Antibody Fv variants against a tetratricopeptide repeat protein

The target is a tetratricopeptide repeat protein from Gammaproteobacteria: MNKPLRQWLLAQASYYMEYLQPRKSIALLEAVKRFEPKNPDVYRMLSYAYLQIDRPEDSIKAADTFLQYAKPGMDTRAIKWIKGRALLKKRKKAAVK

Starting Fv, with its heavy chain (HC) and light chain (LC) each numbered sequentially: VH: QVQLVQSGAEVKKPGASVKVSCKASGYSFFEYNIHWVRQAPGQGLEWMGYINPLLNVANYHQNFKDRVTMTRDTSISTAYMELSRLRSDDTAVYYCARALTPSRGGHAMDPWGQGTTVTVSS VL: DIVMSQSPSSLSASVGDRVTITCKSSQSLVKNPNGKKALAWYQQKPGKSPKLLIYWVSTRASGVPDRFSGSGSGTDFTLTISSLQPEDFATYYCQQYGGTVTFGQGTKLEIK

Modelled complex:
């Protein structure tokens, strides 16, 4: 996938999350993932999008996939923050039941 | 308190680049977008774009798309705006501003940084 | 881009006067789920950063005095200062934020 197209698609996915359409964001990101299955940026965005639609297990899975493909020295503060929020949401859902 | 503190004034020649920093404190850096707005002398406010610091994704106004890069450093809660191929009409005060709420969608901006004067002269 | 047109460009008034500044959008603005349009007002004093006054057309930001109010109908929006104070000398901007962001060109308010 060429860089201008990838950048445009990731910007559209971010836009959908900003405007309360995280499921459309997920659809875009799943398409990008088919062409770039080892791109950590895709998994960071998926992890956040799944958190927004109350799917913390899928959020955690995407976060772990990010960490699998992250290169040495890559910043992991943002994905660990997302994973922490997803773990908390998972515990809250279990406690309500 | 919630605060945005910007880097100091810059003097540049045409063709150079400038990188302005915006250090955030007093709130969760990842939860709010950071906008960049400039104001030429005696002129109004001009929106340049924003960065989502959680996702490291920026959205640029079309007028700046080819010349601007917005980034951040999560270890020091700092956003950056870099403008390249400077011209004399890029002389302005450059502001960072936080989105009012962490929720989705466009929003008003509060607070604003103190501004960074960039002067581009031949 | 949505063009935001302010009027008047400048205005002089006395302490105690009621002041109205208008802003017109070139097209309908995006609404929130409560039906309020994405429209804000800012105050900027010389050499200072803008200060948020009003958002969602009519919601007053924290710490903003009651004399500031906002309203709107269709594509026309107003900022009203019910009793002008000496510290209200400033330039006022409207802003739409329903996706991209556009500011009005500003209205300079001078106190007589």
């Amino acid at each position: 996938m060429n860089k201008p197209l990838r950048q445009w698609l990731l910007a559209q996915a971010s836009y959908y999350m900003e405007y309360l359409q995280p499921r459309k964001s997920i659809a875009l990101l799943e398409a990008v993932k088919r062409f770039e299955p080892k791109n950590p940026d895709v998994y960071r965005m998926l992890s956040y999008a799944y958190l927004q639609i109350d799917r913390p297990e899928d959020s955690i899975k995407a976060a772990d996939t990010f960490l699998q493909y992250a290169k040495p020295g890559m910043d992991t503060r943002a994905i660990k923050w997302i994973k922490g929020r997803a773990l908390l949401k998972k515990r809250k859902k279990a406690a309500v039941k | 308190q919630v605060q945005l503190v910007q880097s100091g004034a810059e003097v540049k020649k045409p063709g150079a680049s400038v990188k302005v920093s915006c250090k955030a404190s007093g709130y969760s850096f990842f939860e709010y977008n950071i906008h960049w707005v400039r104001q030429a002398p005696g002129q109004g406010l001009e929106w340049m774009g924003y960065i989502n610091p959680l996702l490291n994704v920026a959205n640029y106004h079309q007028n700046f798309k080819d010349r601007v890069t917005m980034t951040r450093d999560t270890s020091i809660s700092t956003a950056y705006m870099e403008l390249s191929r400077l011209r004399s009409d890029d002389t302005a005060v450059y502001y960072c501003a936080r989105a009012l709420t962490p929720s989705r969608g466009g929003h008003a901006m509060d607070p604003w940084g103190q501004g960074t004067t960039v002067t581009v002269s031949s | 881009d949505i063009v935001m047109s302010q009027s008047p460009s400048s205005l002089s008034a006395s302490v105690g006067d009621r002041v109205t500044i208008t802003c017109k959008s070139s097209q309908s603005l995006v609404k929130n789920p409560n039906g309020k349009k994405a429209l804000a007002w800012y105050q900027q004093k010389p050499g200072k950063s803008p200060k948020l006054l009003i958002y969602w057309v009519s919601t007053r930001a924290s710490g903003v005095p009651d004399r500031f109010s906002g309203s709107g109908s269709g594509t026309d929006f107003t900022l009203t200062i019910s009793s002008l104070q000496p510290e209200d000398f400033a330039t006022y901007y409207c802003q739409q934020y329903g996706g991209t962001v556009t500011f009005g060109q500003g209205t300079k308010l001078e106190i007589k």

All structures and binding outcomes here are predicted, not measured.

Step 1. Evaluating HC L55M in CDR-H2 suggests poorer predicted binding. Methionine still lies against target M17, M45 and Y48, but loses leucine's packing and backbone hydrogen bond with target R44, which may explain the decline. Leucine stays.

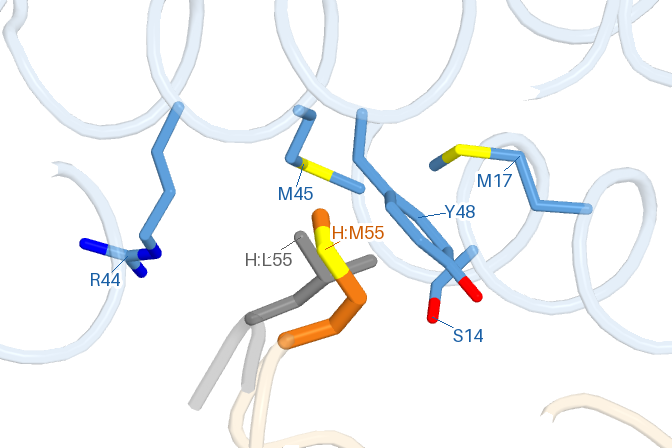
HC L55M, with the old side chain gray, the new one orange, and target S14, M17, R44, M45 and Y48 blue. Throughout, dashed lines are the polar contacts of just the one model drawn; a bond that most other predictions lack is treated as absent in the text.

Step 2. Next to the working design, the LC K31F variant is predicted to bind better. The CDR-L1 lysine has no stable partner, whereas phenylalanine rests against target Y19, probably burying nonpolar ring surface. HC V57 also gains contact with target A11. The mutation is kept.

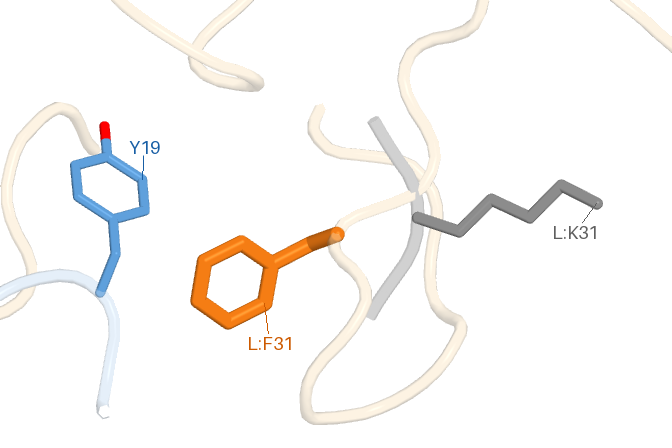
LC K31F beside target Y19.

Step 3. With HC L54R, predicted binding drops sharply. This CDR-H2 leucine sits among target Y48, A78, W81 and I82. Arginine adds a hydrogen bond to Y48 but loses A78, and its charge probably suits this hydrophobic patch poorly. HC E31 also loses target W81 and R85, and HC T74 loses target R77, although HC R72 gains a salt bridge to target D75. Leucine is retained.

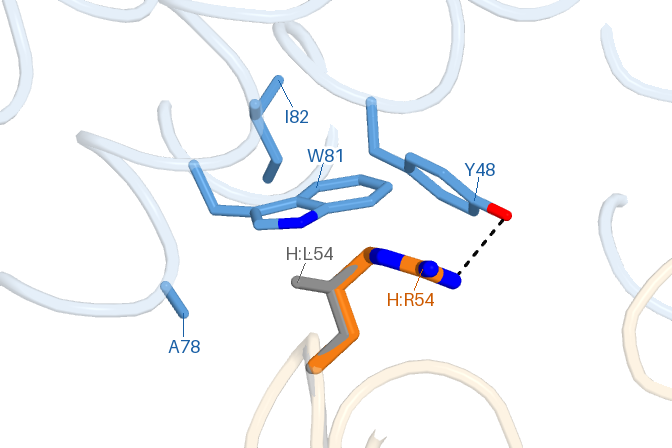
HC L54R with target Y48, A78, W81 and I82.

Step 4. HC S28D and HC M109F are evaluated together and give a tighter predicted binder. In CDR-H1, serine only grazes target W81, while aspartate packs against it, hydrogen-bonds to it and forms a salt bridge with target R85. Neither residue at HC 109 in CDR-H3 makes a lasting target contact. The aspartate offers the likelier explanation, but its effect is not isolated. Both mutations carry forward.

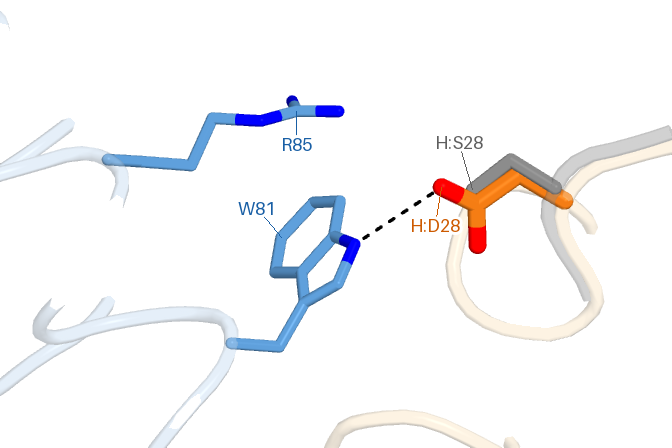
HC S28D with target W81 and R85.

Step 5. The variant with HC N56D and HC A58T, both in CDR-H2, is predicted to perform on par with the working design. Aspartate, like asparagine, only brushes target R44, despite its complementary charge. Threonine gives up a faint contact with target A11. HC V57 loses target A11 and M45, and HC Y50 loses a hydrogen bond to target E18, without evident cost. Neither mutation is kept.

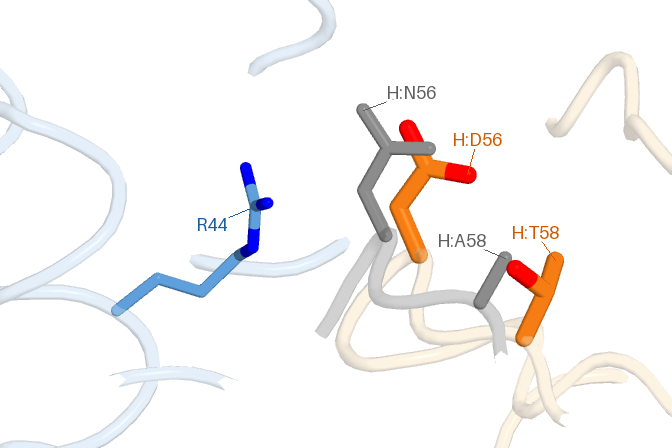
HC N56D and HC A58T with target R44.

Step 6. With LC G99T in CDR-L3, the modelled complex seems about as tightly bound. The backbone hydrogen bond to target Y19 passes from LC 99 to LC T100, which may compensate, while the new threonine only skims target Y15 and Y19. HC Y50 loses its bond to target E18. The working design is unchanged.

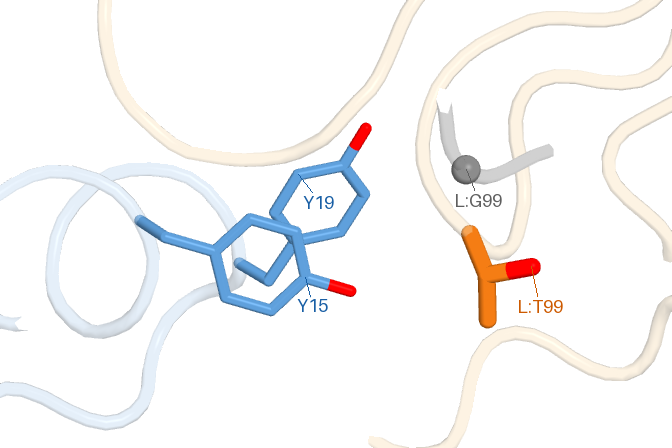
LC G99T with target Y15 and Y19.

Step 7. Assessing HC N33L with LC G99S suggests better predicted binding. In CDR-H1, leucine replaces a hydrogen bond to target E18 with packing against that residue. Serine acts much as threonine does, with the bond to target Y19 moving to LC T100. HC N59 gains a hydrogen bond to the backbone of target A11. Neither mutation can be credited alone, and both join the working design.

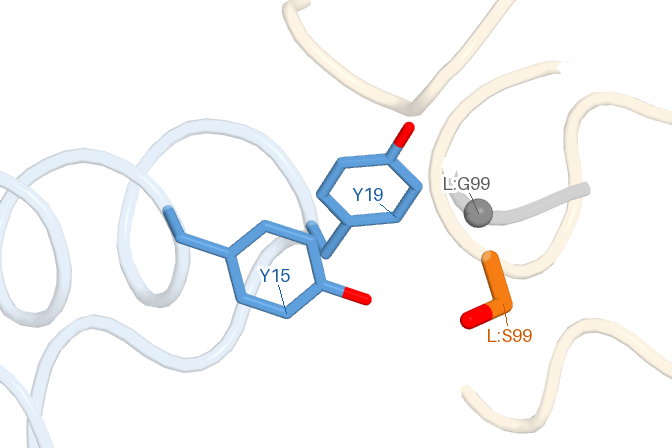
LC G99S with target Y15 and Y19.

Step 8. Compared with the working design, the variant with HC E31D and LC T100H is expected to bind about equally well. The shorter CDR-H1 acid still contacts target W81 and pairs with target R85. Histidine in CDR-L3 preserves the backbone bond to target Y19 and adds packing on target Y15, with no net benefit for the pair. Neither is adopted.

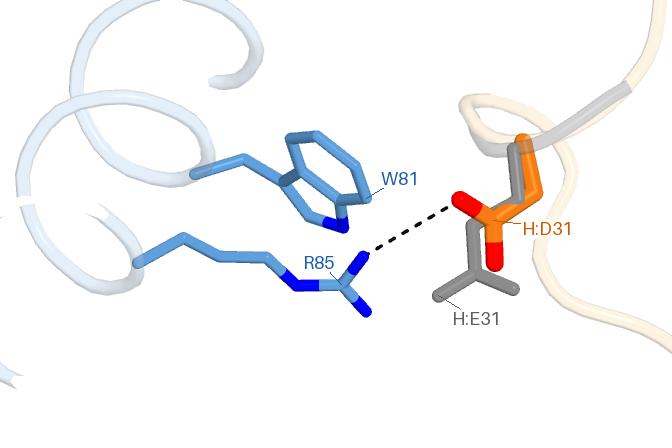
HC E31D with target W81 and R85.

Step 9. With HC N52H and HC R104N, predicted binding goes down. The CDR-H2 asparagine hydrogen-bonds to and packs against target E18, and the bulkier histidine does neither. In CDR-H3, residue 104 leaves E18 to contact target L20 and hydrogen-bond to target Q52. HC Y50 also loses E18, although HC H107 gains a bond to it. Reduced packing around this glutamate may be responsible. Both mutations are dropped.

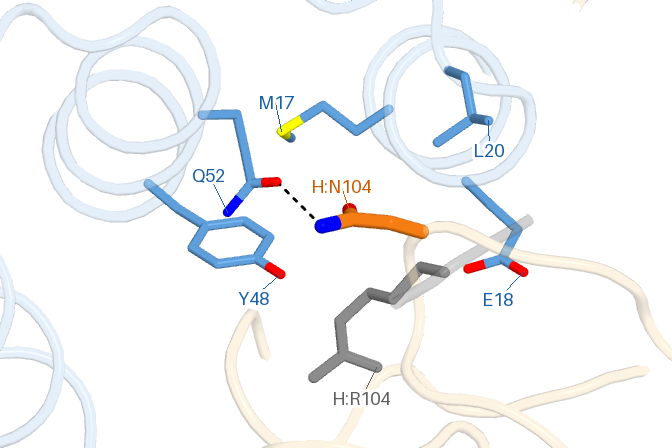
HC R104N with target E18, L20 and Q52.

Step 10. HC L55Y and HC G106E are tested, and the result is predicted to bind about as tightly as the working design. Tyrosine retains target M17, M45 and Y48 and the backbone bond to R44, adding hydrogen bonds to target S14 and E18. The CDR-H3 glutamate loses glycine's marginal contact with target Y19. Nearby, HC Y50 bonds to target S14, HC V57 shifts from target A11 to L10, and HC N52 stops packing on target E18. Gains and losses may cancel, and neither mutation is kept.

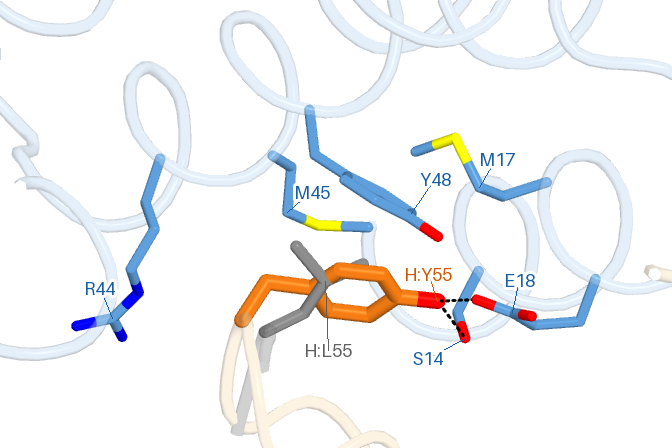
HC L55Y with target S14, M17, E18, R44, M45 and Y48.

Step 11. The variant with LC P33K and LC G98N performs much like the working design in prediction. Lysine in CDR-L1 lies against target L20 as proline does, plausibly through its aliphatic stem. Residue 98 in CDR-L3 stays peripheral, with asparagine just reaching target Y15 and Y19. The pair is set aside.

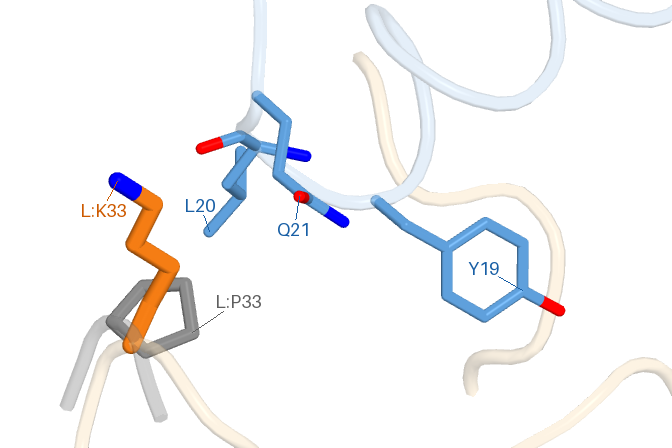
LC P33K with target Y19, L20 and Q21.

Step 12. With HC G106L and LC S99G, the modelled complex seems as tightly bound as before. Leucine gains packing and a backbone hydrogen bond with target Y19. The restored glycine takes back its own Y19 bond from LC T100, while HC N52 loses packing on target E18. These exchanges appear to balance, and the working design stands.

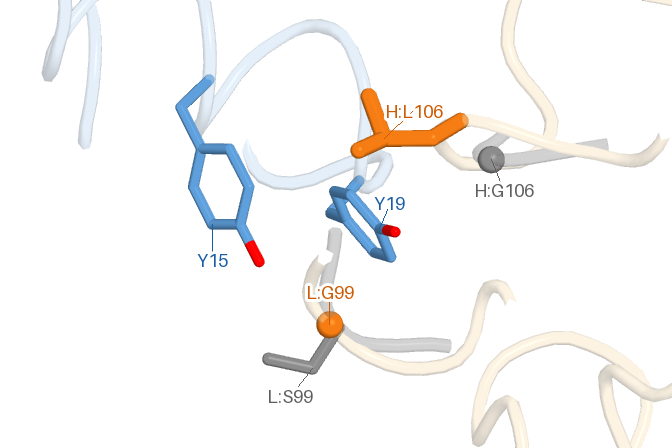
LC S99G and HC G106L with target Y15 and Y19.

Step 13. Evaluating HC F30W with HC Y50H suggests poorer predicted binding. Tryptophan in CDR-H1 covers target R77, A78 and W81 as phenylalanine does, and histidine in CDR-H2 adds a hydrogen bond to its packing on target E18. However, HC D28 loses its contacts with target W81 and R85. The larger ring may displace it, though the two mutations are not separated. Neither is retained.

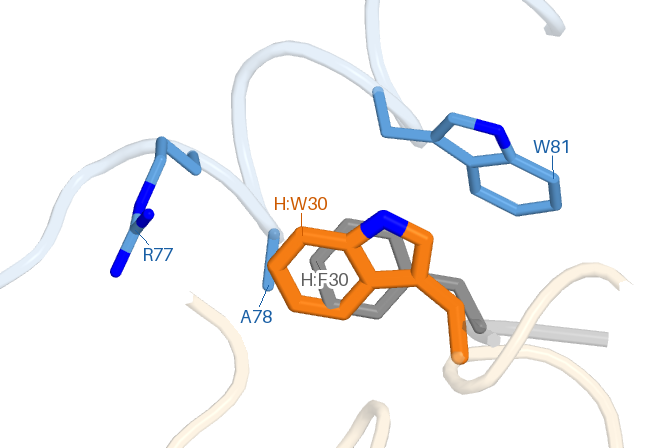
HC F30W with target R77, A78 and W81.

Step 14. Next to the working design, the variant with HC Y50I and LC Y97I is predicted to bind similarly. The smaller side chains give up packing on target E18 and a glancing CDR-L3 contact with target Y19, respectively. Also lost are HC N52 packing on target E18, the HC N59 bond to target A11, and LC F31 packing on target L20. HC R104 may compensate by reaching target Y15 and Y19 and forming a backbone bond with E18. Both tyrosines stay.

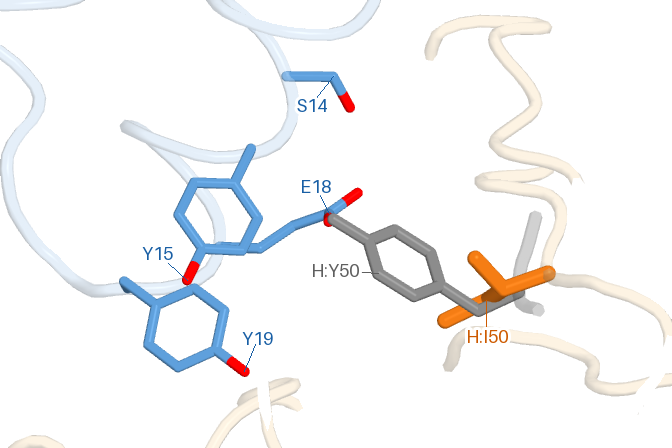
HC Y50I with target S14, Y15, E18 and Y19.

Step 15. With HC E31D alone, predicted binding holds level. Aspartate still rests on target W81 but here lacks the salt bridge to target R85. That bridge may be dispensable when HC D28 is available to pair with the same arginine. Glutamate stays.

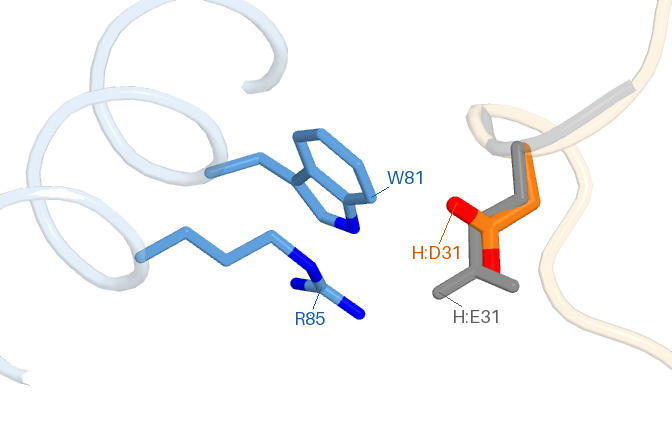
HC E31D with target W81 and R85.

Step 16. HC R104L and LC T100V are evaluated, and the result is expected to bind about as tightly as the working design. Leucine contacts the hydrophobic target L20 in place of E18. Valine adds packing on target Y15 and keeps the bond to target Y19, which uses the binder's backbone and needs no threonine hydroxyl. Neither is adopted.

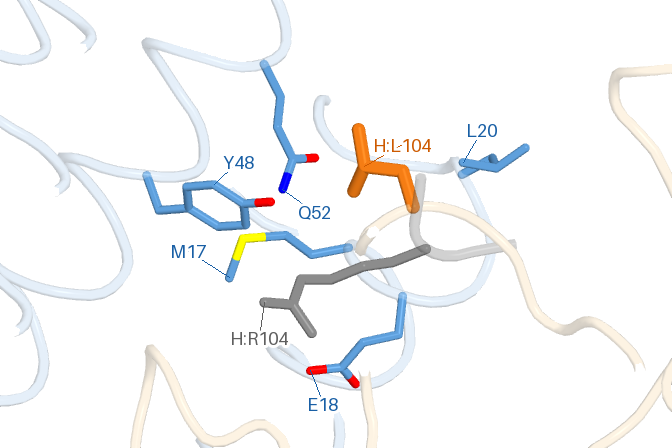
HC R104L with target M17, E18 and L20.

The best design overall is that of step 7, carrying HC S28D, N33L and M109F with LC K31F and G99S. It is predicted to bind far better than the start, with a confidently modelled interface.

Final sequence: VH: QVQLVQSGAEVKKPGASVKVSCKASGYDFFEYLIHWVRQAPGQGLEWMGYINPLLNVANYHQNFKDRVTMTRDTSISTAYMELSRLRSDDTAVYYCARALTPSRGGHAFDPWGQGTTVTVSS VL: DIVMSQSPSSLSASVGDRVTITCKSSQSLVFNPNGKKALAWYQQKPGKSPKLLIYWVSTRASGVPDRFSGSGSGTDFTLTISSLQPEDFATYYCQQYGSTVTFGQGTKLEIK

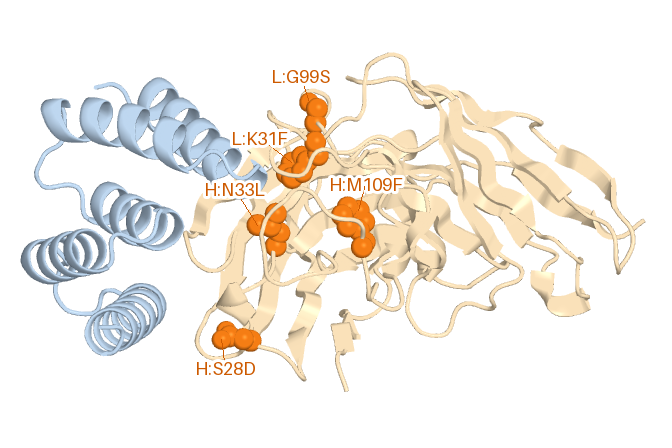
The final complex, with the target pale blue, the binder pale orange and side chains that differ from the start as orange spheres.

The predictions favor a hydrophobic heavy-chain core on the target's helices: HC F30 against target R77, A78 and W81, HC L54 among target Y48, A78, W81 and I82, and HC L55 against target M17, R44, M45 and Y48. Tyrosine, which preserves the backbone bond to R44, appears tolerable at HC 55. Beside this core, the favored design places acids at HC 28 and 31, facing target W81 and R85. It surrounds target E18 with HC L33, Y50 and R104, plus hydrogen bonds from HC N52 and the HC G105 backbone. On the light chain, the predictions favor an aromatic ring at LC 31 against target Y19, while CDR-L3 accepts several side chains and keeps a backbone bond to that tyrosine.

They disfavor arginine at HC 54 most strongly, and also methionine at HC 55 and the HC pairs N52H with R104N and F30W with Y50H. Variants that add packing on target Y15 bring no net predicted gain.